# Mutations at the interface of a nanobody with a DUF4276 family protein

Target, a DUF4276 family protein from unclassified Desulfobacteraceae: MVLHIFTEEASFKLMTDYIVPQLLPEGVNFRVYTHQGKQDLEKALESTVPRISRMPGSRILITRDKDTADCRHLKNKLLKLIEEKCQCPYLVRIICHELECWYLGDLQAIKAAYPRFAPDKHINSSVFRNVDNIQNAPEKILNIVPELNKREYLPKLEFSRKVAAHLSVKRNTSTSFRHFVSAVKRLTAIA

Starting nanobody (VHH): QVQLVESGGGLAQAGGSLRLSCAASGRTFGIEVMAWFRQPPGKEREFVAAGEYDDGKTYYADSVKGRFTISRDNAKNTVYLQMNSLKPEDTAVYYCAASLNPASDNPKYYQYWGQGTQVTVSS

Backbone model:
């Protein structure tokens, strides 16, 4: 069995390379396919996905950022591109709003990478009650992480590299992240 | 192609109970939500309850909260509606629905529908 994960960009792959092995049954492999934006991903749904879906033991997970679109409309668009062409089990997941919300769902992972960060000062605030609703998650990270708060913008690849290795599936409070975890488990379940 | 089959409808007295079941078959992988809608005589189809696959979240119309309970067996792709404290205004054809999208009270977001089961509540 091979889980094939399609995503828009490389920063998502960096996170999934740490998380997905924690979710997979023994003997299940995975690959992450990165793309150069939404149109490139949609081309893969029409060509590469159908081809891979005919390979024995394939399972397909398609991920895409929400952006400003309605999640239901966006998911329906992606489903229509593949539903008659994909011959293996597949799921579509919309990432709300951006990857950095998933990191904010695990403040302890951030603490492990940035020792001066104090999760206790933030964990009970109303902002962290639903991390998927945080607007401009990169700016929020800059503002609350002392090692980063003097930077003009979040160095997303450096941040992902340092934090991703400390992520815990069980600690993460992001609903969008939990739905991604559920999709991986559902696709790779040995029944 | 997903087929939905309802069962458990029938006649009940006011204050009584019924339990509806809906089993999904066919290409059921990817169903995210199973839900109940109802169509009272001479009215439009209205939302009753929904159960999501992920985290088991449930949603209810205000008119049934506290009286109806939705539950879902994800392994069997089956949803149940326990209807307690039935009222004559609960009389309707009850439809099972399934969606590849998150729960909604709007029937246009449901791709698959059952044929319906009649529930009649007498005074």
């Amino acid at each position: 069995m091979v889980l094939h994960i399609f995503t828009e960009e490389a920063s998502f792959k960096l996170m999934t390379d740490y998380i997905v092995p924690q979710l997979l049954p023994e003997g299940v492999n995975f690959r992450v396919y990165t793309h150069q934006g939404k149109q490139d991903l949609e081309k893969a749904l029409e060509s590469t996905v159908p081809r891979i879906s005919r390979m024995p033991g394939s399972r397909i997970l398609i991920t895409r950022d929400k952006d400003t679109a309605d999640c239901r409309h966006l998911k329906n668009k992606l489903l229509k591109l593949i539903e008659e062409k994909c011959q293996c089990p597949y799921l579509v997941r919309i990432i709300c709003h951006e990857l950095e919300c998933w990191y904010l769902g695990d403040l302890q992972a951030i603490k492990a990478a940035y020792p001066r960060f104090a999760p206790d000062k933030h964990i009970n605030s109303s902002v962290f009650r639903n991390v998927d609703n945080i607007q401009n998650a990169p700016e929020k990270i800059l503002n609350i992480v002392p090692e980063l708060n003097k930077r003009e913008y979040l160095p997303k690849l450096e941040f992902s590299r340092k934090v991703a290795a400390h992520l815990s599936v069980k600690r993460n409070t992001s609903t969008s992240f939990r739905h991604f975890v559920s999709a991986v488990k559902r696709l790779t379940a040995i029944a | 192609q997903v087929q939905l089959v309802e069962s458990g409808g029938g006649l009940a007295q006011a204050g009584g109970s019924l339990r509806l079941s809906c089993a999904a078959s066919g290409r059921t992988f990817g169903i995210e939500v199973m839900a109940w809608f109802r169509q009272p005589p001479g009215k439009e189809r209205e939302f009753v309850a929904a159960g999501e696959y992920d985290d088991g979240k449930t949603y209810y119309a205000d008119s049934v909260k506290g009286r109806f309970t939705i539950s879902r067996d994800n392994a069997k792709n089956t949803v149940y509606l326990q209807m307690n404290s039935l009222k004559p205004e609960d009389t309707a054809v009850y439809y099972c629905a399934a969606s590849l999208n998150p729960a909604s009270d709007n029937p246009k977001y449901y791709q698959y529908w059952g044929q319906g089961t009649q529930v009649t509540v007498s005074s």

The site was rich in basic side chains. One helical stretch of the target presented Arg72, Lys75, Asn76 and Leu79, and another presented His179, Ser182 and Arg186. Leu91 and Arg93 lay on a strand, with Pro89 in the preceding loop. All three complementarity-determining regions (CDRs) of the binder took part.

All structures and binding effects were predicted computationally, not measured. Numbering is sequential along each chain and follows no antibody scheme. Each mutant was compared with the parent sequence, meaning the best design up to that point.

## CDR contacts with target Arg72 and Arg186

The first mutant carried histidine in place of Tyr53 (CDR2) and lysine in place of Ala103 (CDR3). Tyr53 had rested against target Arg186, and the backbone of Ala103 had hydrogen-bonded to target Arg72. The predicted binding outcome was a loss, and the pair was dropped. No reliable pose emerged, although a lysine beside Arg72 might have been repelled.

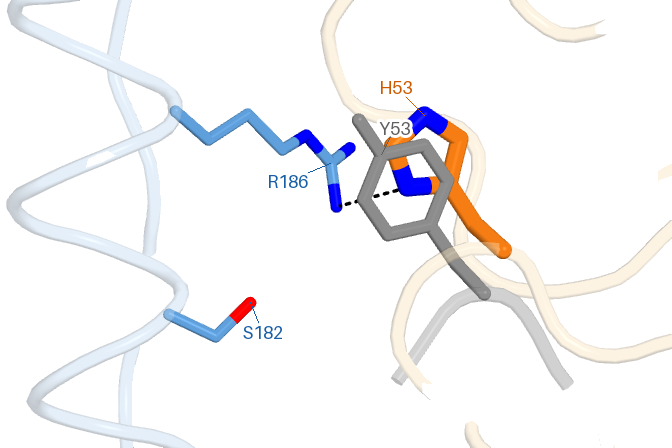
Histidine in place of Tyr53 near target Ser182 and Arg186, with the old side chain gray, the new one orange and target residues blue. The close-ups each come from a single predicted structure, whose polar contacts are dashed; only those that persist from model to model count as bonds in the text.

Next came proline in place of Ala103 and glutamate in place of Tyr109, a CDR3 residue that had also lain against target Arg72. Predicted binding was preserved, and the parent stayed. Pro103 kept the backbone hydrogen bond, and Glu109 formed a salt bridge with Arg72. The new charge pair may only have compensated for the lost aromatic packing.

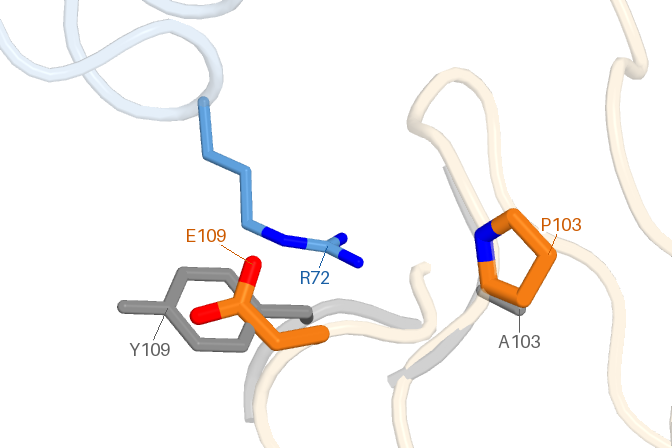
Proline in place of Ala103 and glutamate in place of Tyr109, with target Arg72.

Another mutant had tryptophan in place of both Ile31 (CDR1) and Ala103, whose backbones had bonded to target Arg186 and Arg72, respectively. It underperformed the parent in predicted binding and was discarded. Its pose was uncertain, but bulky rings could have hindered the close approach that backbone hydrogen bonds require.

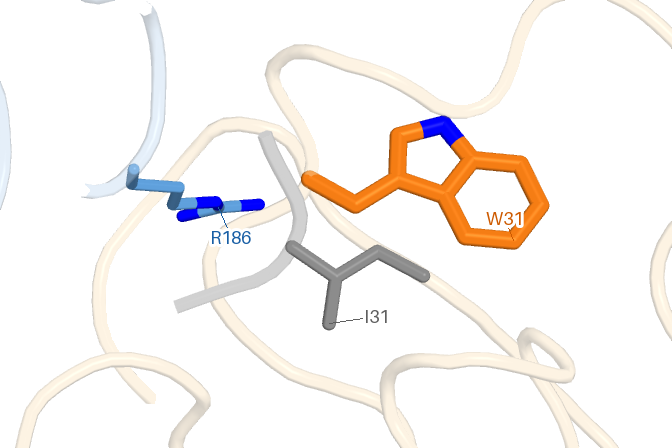
Tryptophan in place of Ile31, with target Arg186.

Leucine in place of Phe29 (CDR1) was paired with tyrosine in place of Ser104 (CDR3). Phe29 had packed against target Pro89, Leu91, Arg186 and Leu187, whereas Ser104 had only grazed Arg72. This binder was predicted to engage the target about as tightly as the parent, which was retained. Leu29 kept that packing except with Leu187 and added a backbone hydrogen bond to Arg186. Tyr104 found no lasting partner, and Ala103 lost its bond to Arg72. These changes may have roughly cancelled.

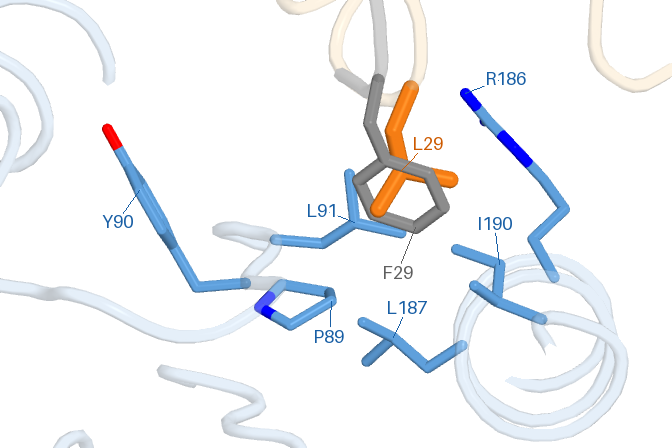
Leucine in place of Phe29 among target Pro89, Tyr90, Leu91, Arg186, Leu187 and Ile190.

## Acidic binder residues facing target Arg93

Tryptophan in place of Tyr53, the neighbor of target Arg186, was combined with glutamate in place of Asp54. The aspartate had formed a salt bridge with target Arg93, hydrogen-bonded to Ser182 and touched His179. This sequence bound more loosely in the prediction and was set aside. No dependable pose was obtained. The charge was unchanged, so the longer acid or the wider ring may have fitted poorly.

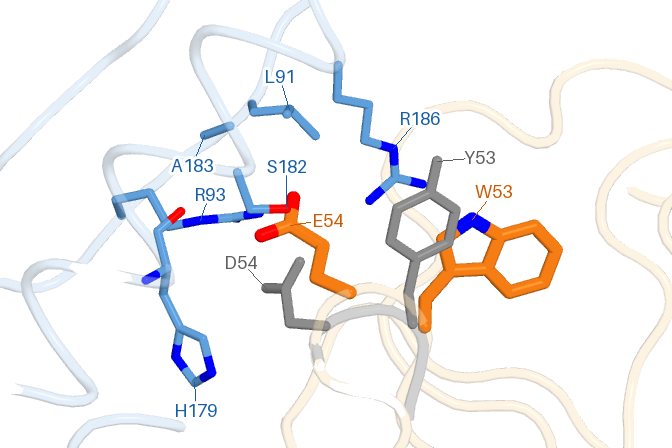
Tryptophan in place of Tyr53 and glutamate in place of Asp54, overlaid on the parent's pose near target Arg93, His179, Ser182 and Arg186.

The following mutant had threonine in place of Glu32 (CDR1) and proline in place of Asn101 (CDR3). Glu32 had made salt bridges with target Lys75, Arg93 and Arg186, while Asn101 had packed against Arg72 and hydrogen-bonded to Asn76. Computed affinity decreased, and neither mutation was kept. The complex could not be modelled with confidence. Removing an acid from a basic cluster was a plausible cause, although proline could also have distorted CDR3.

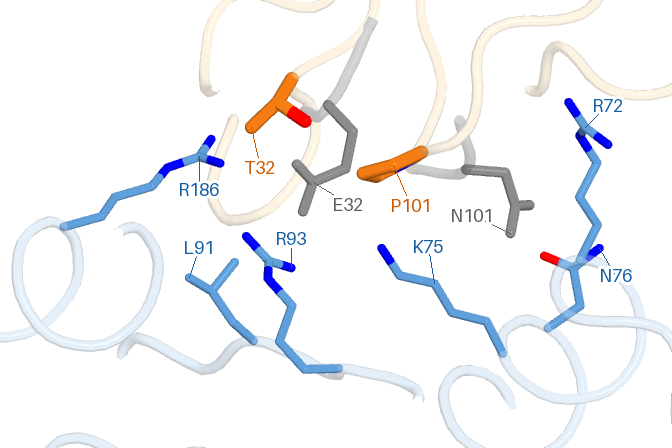
Threonine in place of Glu32 and proline in place of Asn101, overlaid on the parent's pose near target Arg72, Lys75, Asn76, Arg93 and Arg186.

## CDR1 and the target surface around Pro89

Tryptophan in place of Phe29 was tested with aspartate in place of Tyr109. The old rings had contacted the target's Pro89 patch and Arg72, respectively. The predicted outcome was a gain in binding, and this mutant became the parent. Trp29 packed against target Pro89 and Tyr90 and hydrogen-bonded to the Tyr90 backbone, while its own backbone bonded to Arg186. Asp109 lay against Arg72 without a salt bridge, and Ala103 lost its bond there. The indole NH, which phenylalanine lacks, may have helped anchor CDR1, but the two mutations were not separated.

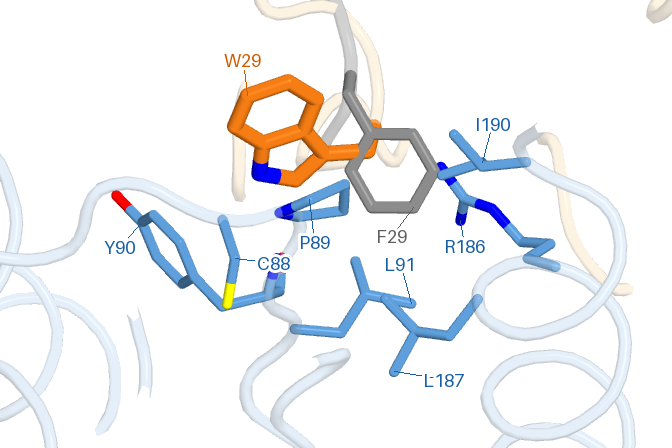
Tryptophan in place of Phe29, with target Pro89, Tyr90, Leu91 and Arg186.

Tyrosine in place of Ile31 was then combined with phenylalanine in place of Leu100 (CDR3). The backbones of the old residues had bonded to target Arg186 and Lys75, respectively, and Leu100 had also packed against Leu79. Predicted binding was severely impaired, and the pair was rejected. No trustworthy pose was found. As with tryptophan earlier, a ring at position 31 may have been too bulky, though Phe100 could equally have been responsible.

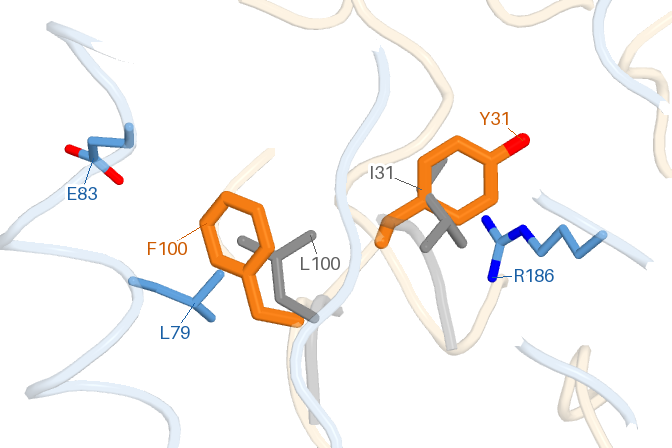
Tyrosine in place of Ile31 and phenylalanine in place of Leu100, with target Leu79, Glu83 and Arg186.

A further mutant carried tyrosine in place of Trp29, which had contacted target Pro89, Tyr90 and Arg186, and threonine in place of Asn101, which had contacted Arg72 and Asn76. It was predicted to underperform the parent and was not pursued. The pose was unresolved, but tyrosine may have been unable to reproduce the indole's bond to the target backbone.

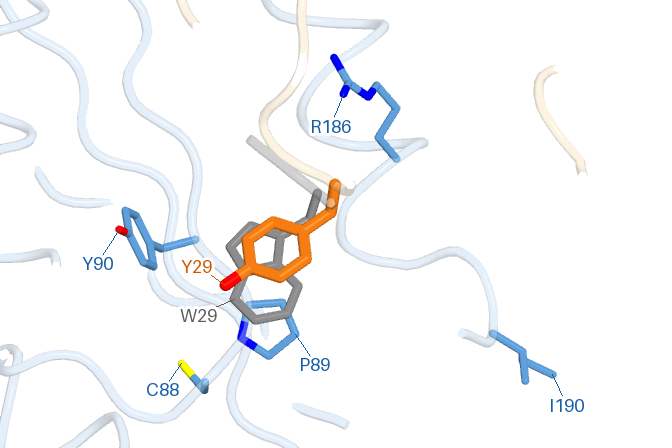
Tyrosine in place of Trp29, with target Pro89, Tyr90, Arg186 and Ile190.

Leucine in place of Gly30 (CDR1) accompanied arginine in place of Tyr53. Gly30 had only brushed target Leu91 and Arg186, and Tyr53 had packed against Arg186. This binder was predicted to engage the target more tightly and became the parent. Leu30 took over from Trp29 in packing against target Tyr90. Binder Arg27 gained hydrogen bonds to Tyr90 and the Glu83 backbone, while Ile31 lost its bond to Arg186. Arg53 lay against Arg186 despite their like charges. The reorganized CDR1 contacts offered the likelier explanation, although neither mutation was tested alone.

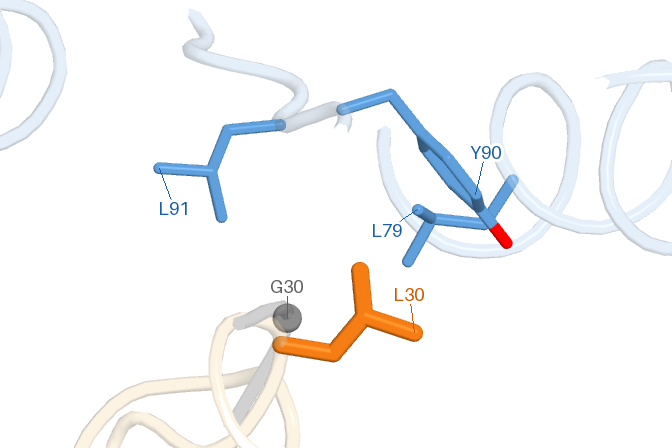
Leucine in place of Gly30, with target Leu79, Tyr90 and Leu91.

The next mutant had tryptophan in place of Arg27 and glutamine in place of Trp29. Arg27 had hydrogen-bonded to target Tyr90 and the backbones of Glu83 and Cys86. Trp29 had packed against Pro89 and Ile190 and bonded to Tyr90 and Arg186. This sequence bound far more loosely in the prediction, so the parent stood. No credible pose remained, perhaps because CDR1 had lost both a versatile hydrogen-bond donor and a broad packing surface.

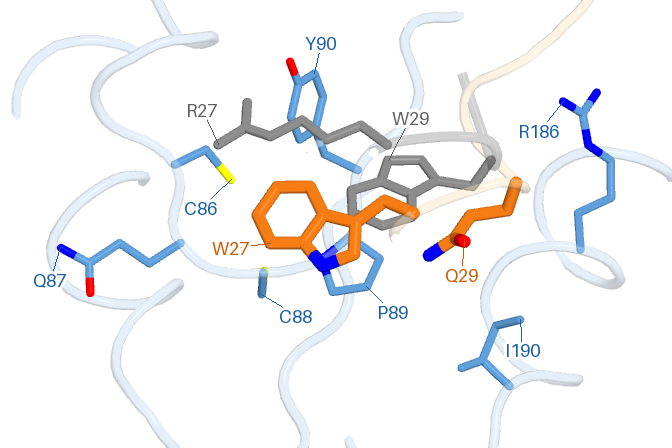
Tryptophan in place of Arg27 and glutamine in place of Trp29, with target Cys86, Pro89, Tyr90, Arg186 and Ile190.

## CDR3 and the target helix bearing Lys75 and Asn76

Aspartate was introduced in place of both Glu32, the partner of target Lys75, Arg93 and Arg186, and Gln111 (CDR3), which had made only marginal contact with Asn76. Computed affinity was maintained, and the parent was unchanged. Asp32 kept the same salt bridges, Asp111 made no persistent contact, and Ile31 regained its bond to Arg186. Charge therefore seemed to matter more than length at position 32.

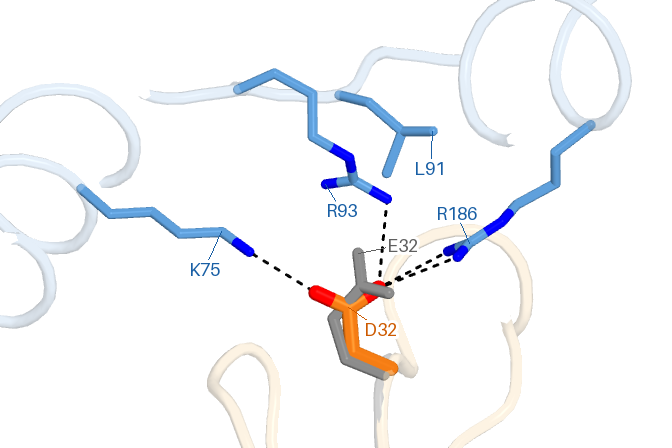
Aspartate in place of Glu32, with target Lys75, Leu91, Arg93 and Arg186.

Isoleucine in place of Ser99 was paired with tyrosine in place of Pro102. Ser99 had lacked a stable target partner, and Pro102 had only skimmed target Arg72. The predicted binding outcome was a gain, and both mutations were carried forward. Tyr102 packed against target Cys71 and Arg72 and bonded to Arg72 through its backbone, whereas Ile99 scarcely reached that arginine. Binder Asn101 and Ala103 gained hydrogen bonds with Arg72, and Asn101 now touched Lys75, although Leu100 lost its contacts with Lys75 and Leu79. The ring may have helped seat CDR3 on the helix, but its effect was not isolated.

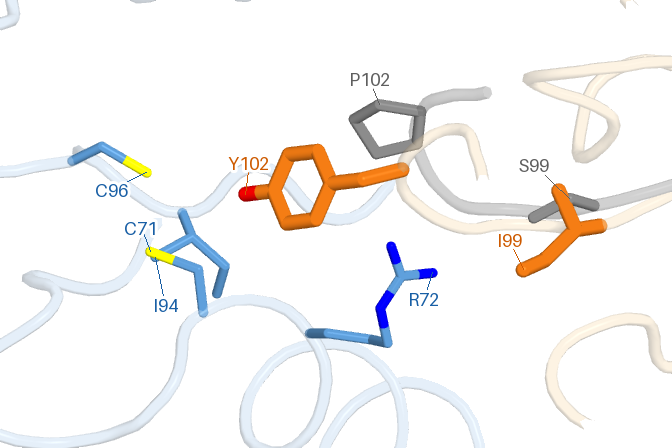
Isoleucine in place of Ser99 and tyrosine in place of Pro102, with target Cys71, Arg72, Ile94 and Cys96.

Two earlier mutations then returned together: threonine in place of Asn101, which had contacted target Arg72, Lys75 and Asn76, and proline in place of Ala103, whose backbone had bonded to Arg72. Predicted binding was improved, and this mutant became the parent. Thr101 packed against the same residues and hydrogen-bonded to Arg72, and Pro103 kept the backbone bond. Binder Leu100 recovered its bond to target Lys75, Tyr102 also reached Lys75, and Gln111 bonded to Asn76. Both new residues restrict backbone motion and may have steadied the loop. Neither had featured in a gain before, so their value probably depended on the accompanying sequence.

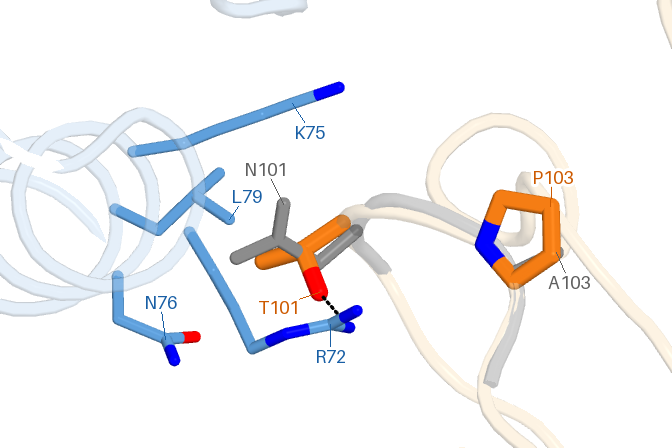
Threonine in place of Asn101 and proline in place of Ala103, with target Arg72, Lys75, Asn76 and Leu79.

Tyrosine in place of Trp29 was retested with glycine in place of Tyr102. Trp29 had contacted target Pro89, Tyr90, Arg186 and Ile190, and Tyr102 had covered Cys71, Arg72 and Lys75. This mutant underperformed the parent in predicted binding and was not adopted. Tyr29 still packed well but lacked the hydrogen bond to the Tyr90 backbone, and Gly102 kept only its backbone bond to Arg72. New bonds from binder Gln1 to target Glu83 and from Thr101 to Lys75 apparently did not compensate.

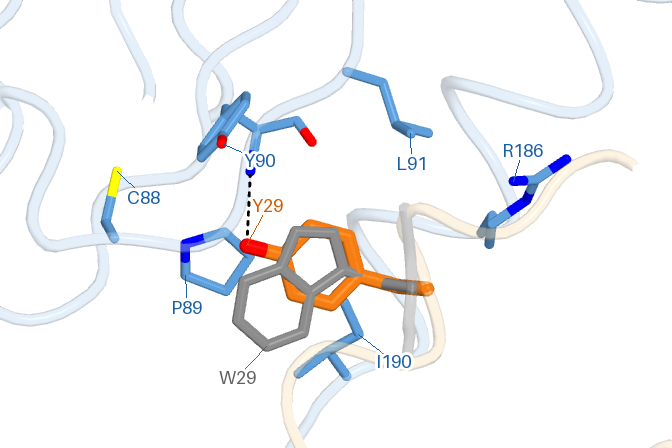
Tyrosine in place of Trp29, with target Pro89, Tyr90, Leu91, Arg186 and Ile190.

## The interface as a whole

The best design overall was: QVQLVESGGGLAQAGGSLRLSCAASGRTWLIEVMAWFRQPPGKEREFVAAGERDDGKTYYADSVKGRFTISRDNAKNTVYLQMNSLKPEDTAVYYCAAILTYPSDNPKDYQYWGQGTQVTVSS

It differed from the start by Trp29, Leu30, Arg53, Ile99, Thr101, Tyr102, Pro103 and Asp109. Its interface was modelled with confidence, and its predicted binding was far stronger.

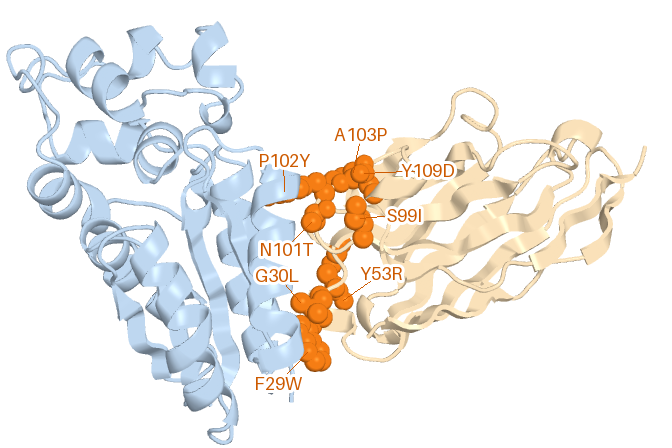
The final complex, with the target pale blue, the binder pale orange and side chains that differ from the start as orange spheres.

Because mutations came in pairs, preferences at single positions were inferences. In CDR1, the predictions favored arginine at position 27, tryptophan at 29 and leucine at 30, supplying hydrogen bonds and nonpolar packing around target Pro89 and Tyr90. They favored either acid at 32, facing target Lys75, Arg93 and Arg186, and aspartate at 54, facing Arg93 and Arg186. In CDR3, they favored leucine at 100, threonine at 101, tyrosine at 102 and proline at 103, combining packing with backbone hydrogen bonds along the target's Arg72 helix. Arginine at 53, isoleucine at 99 and aspartate at 109 were at least tolerated.

The predictions argued against aromatic rings at 31 or 100, long or bulky side chains at 103, histidine or tryptophan at 53, and glutamate at 54. They also disfavored losing Arg27, the charge at 32 or the ring at 102, and placing tyrosine or glutamine at 29.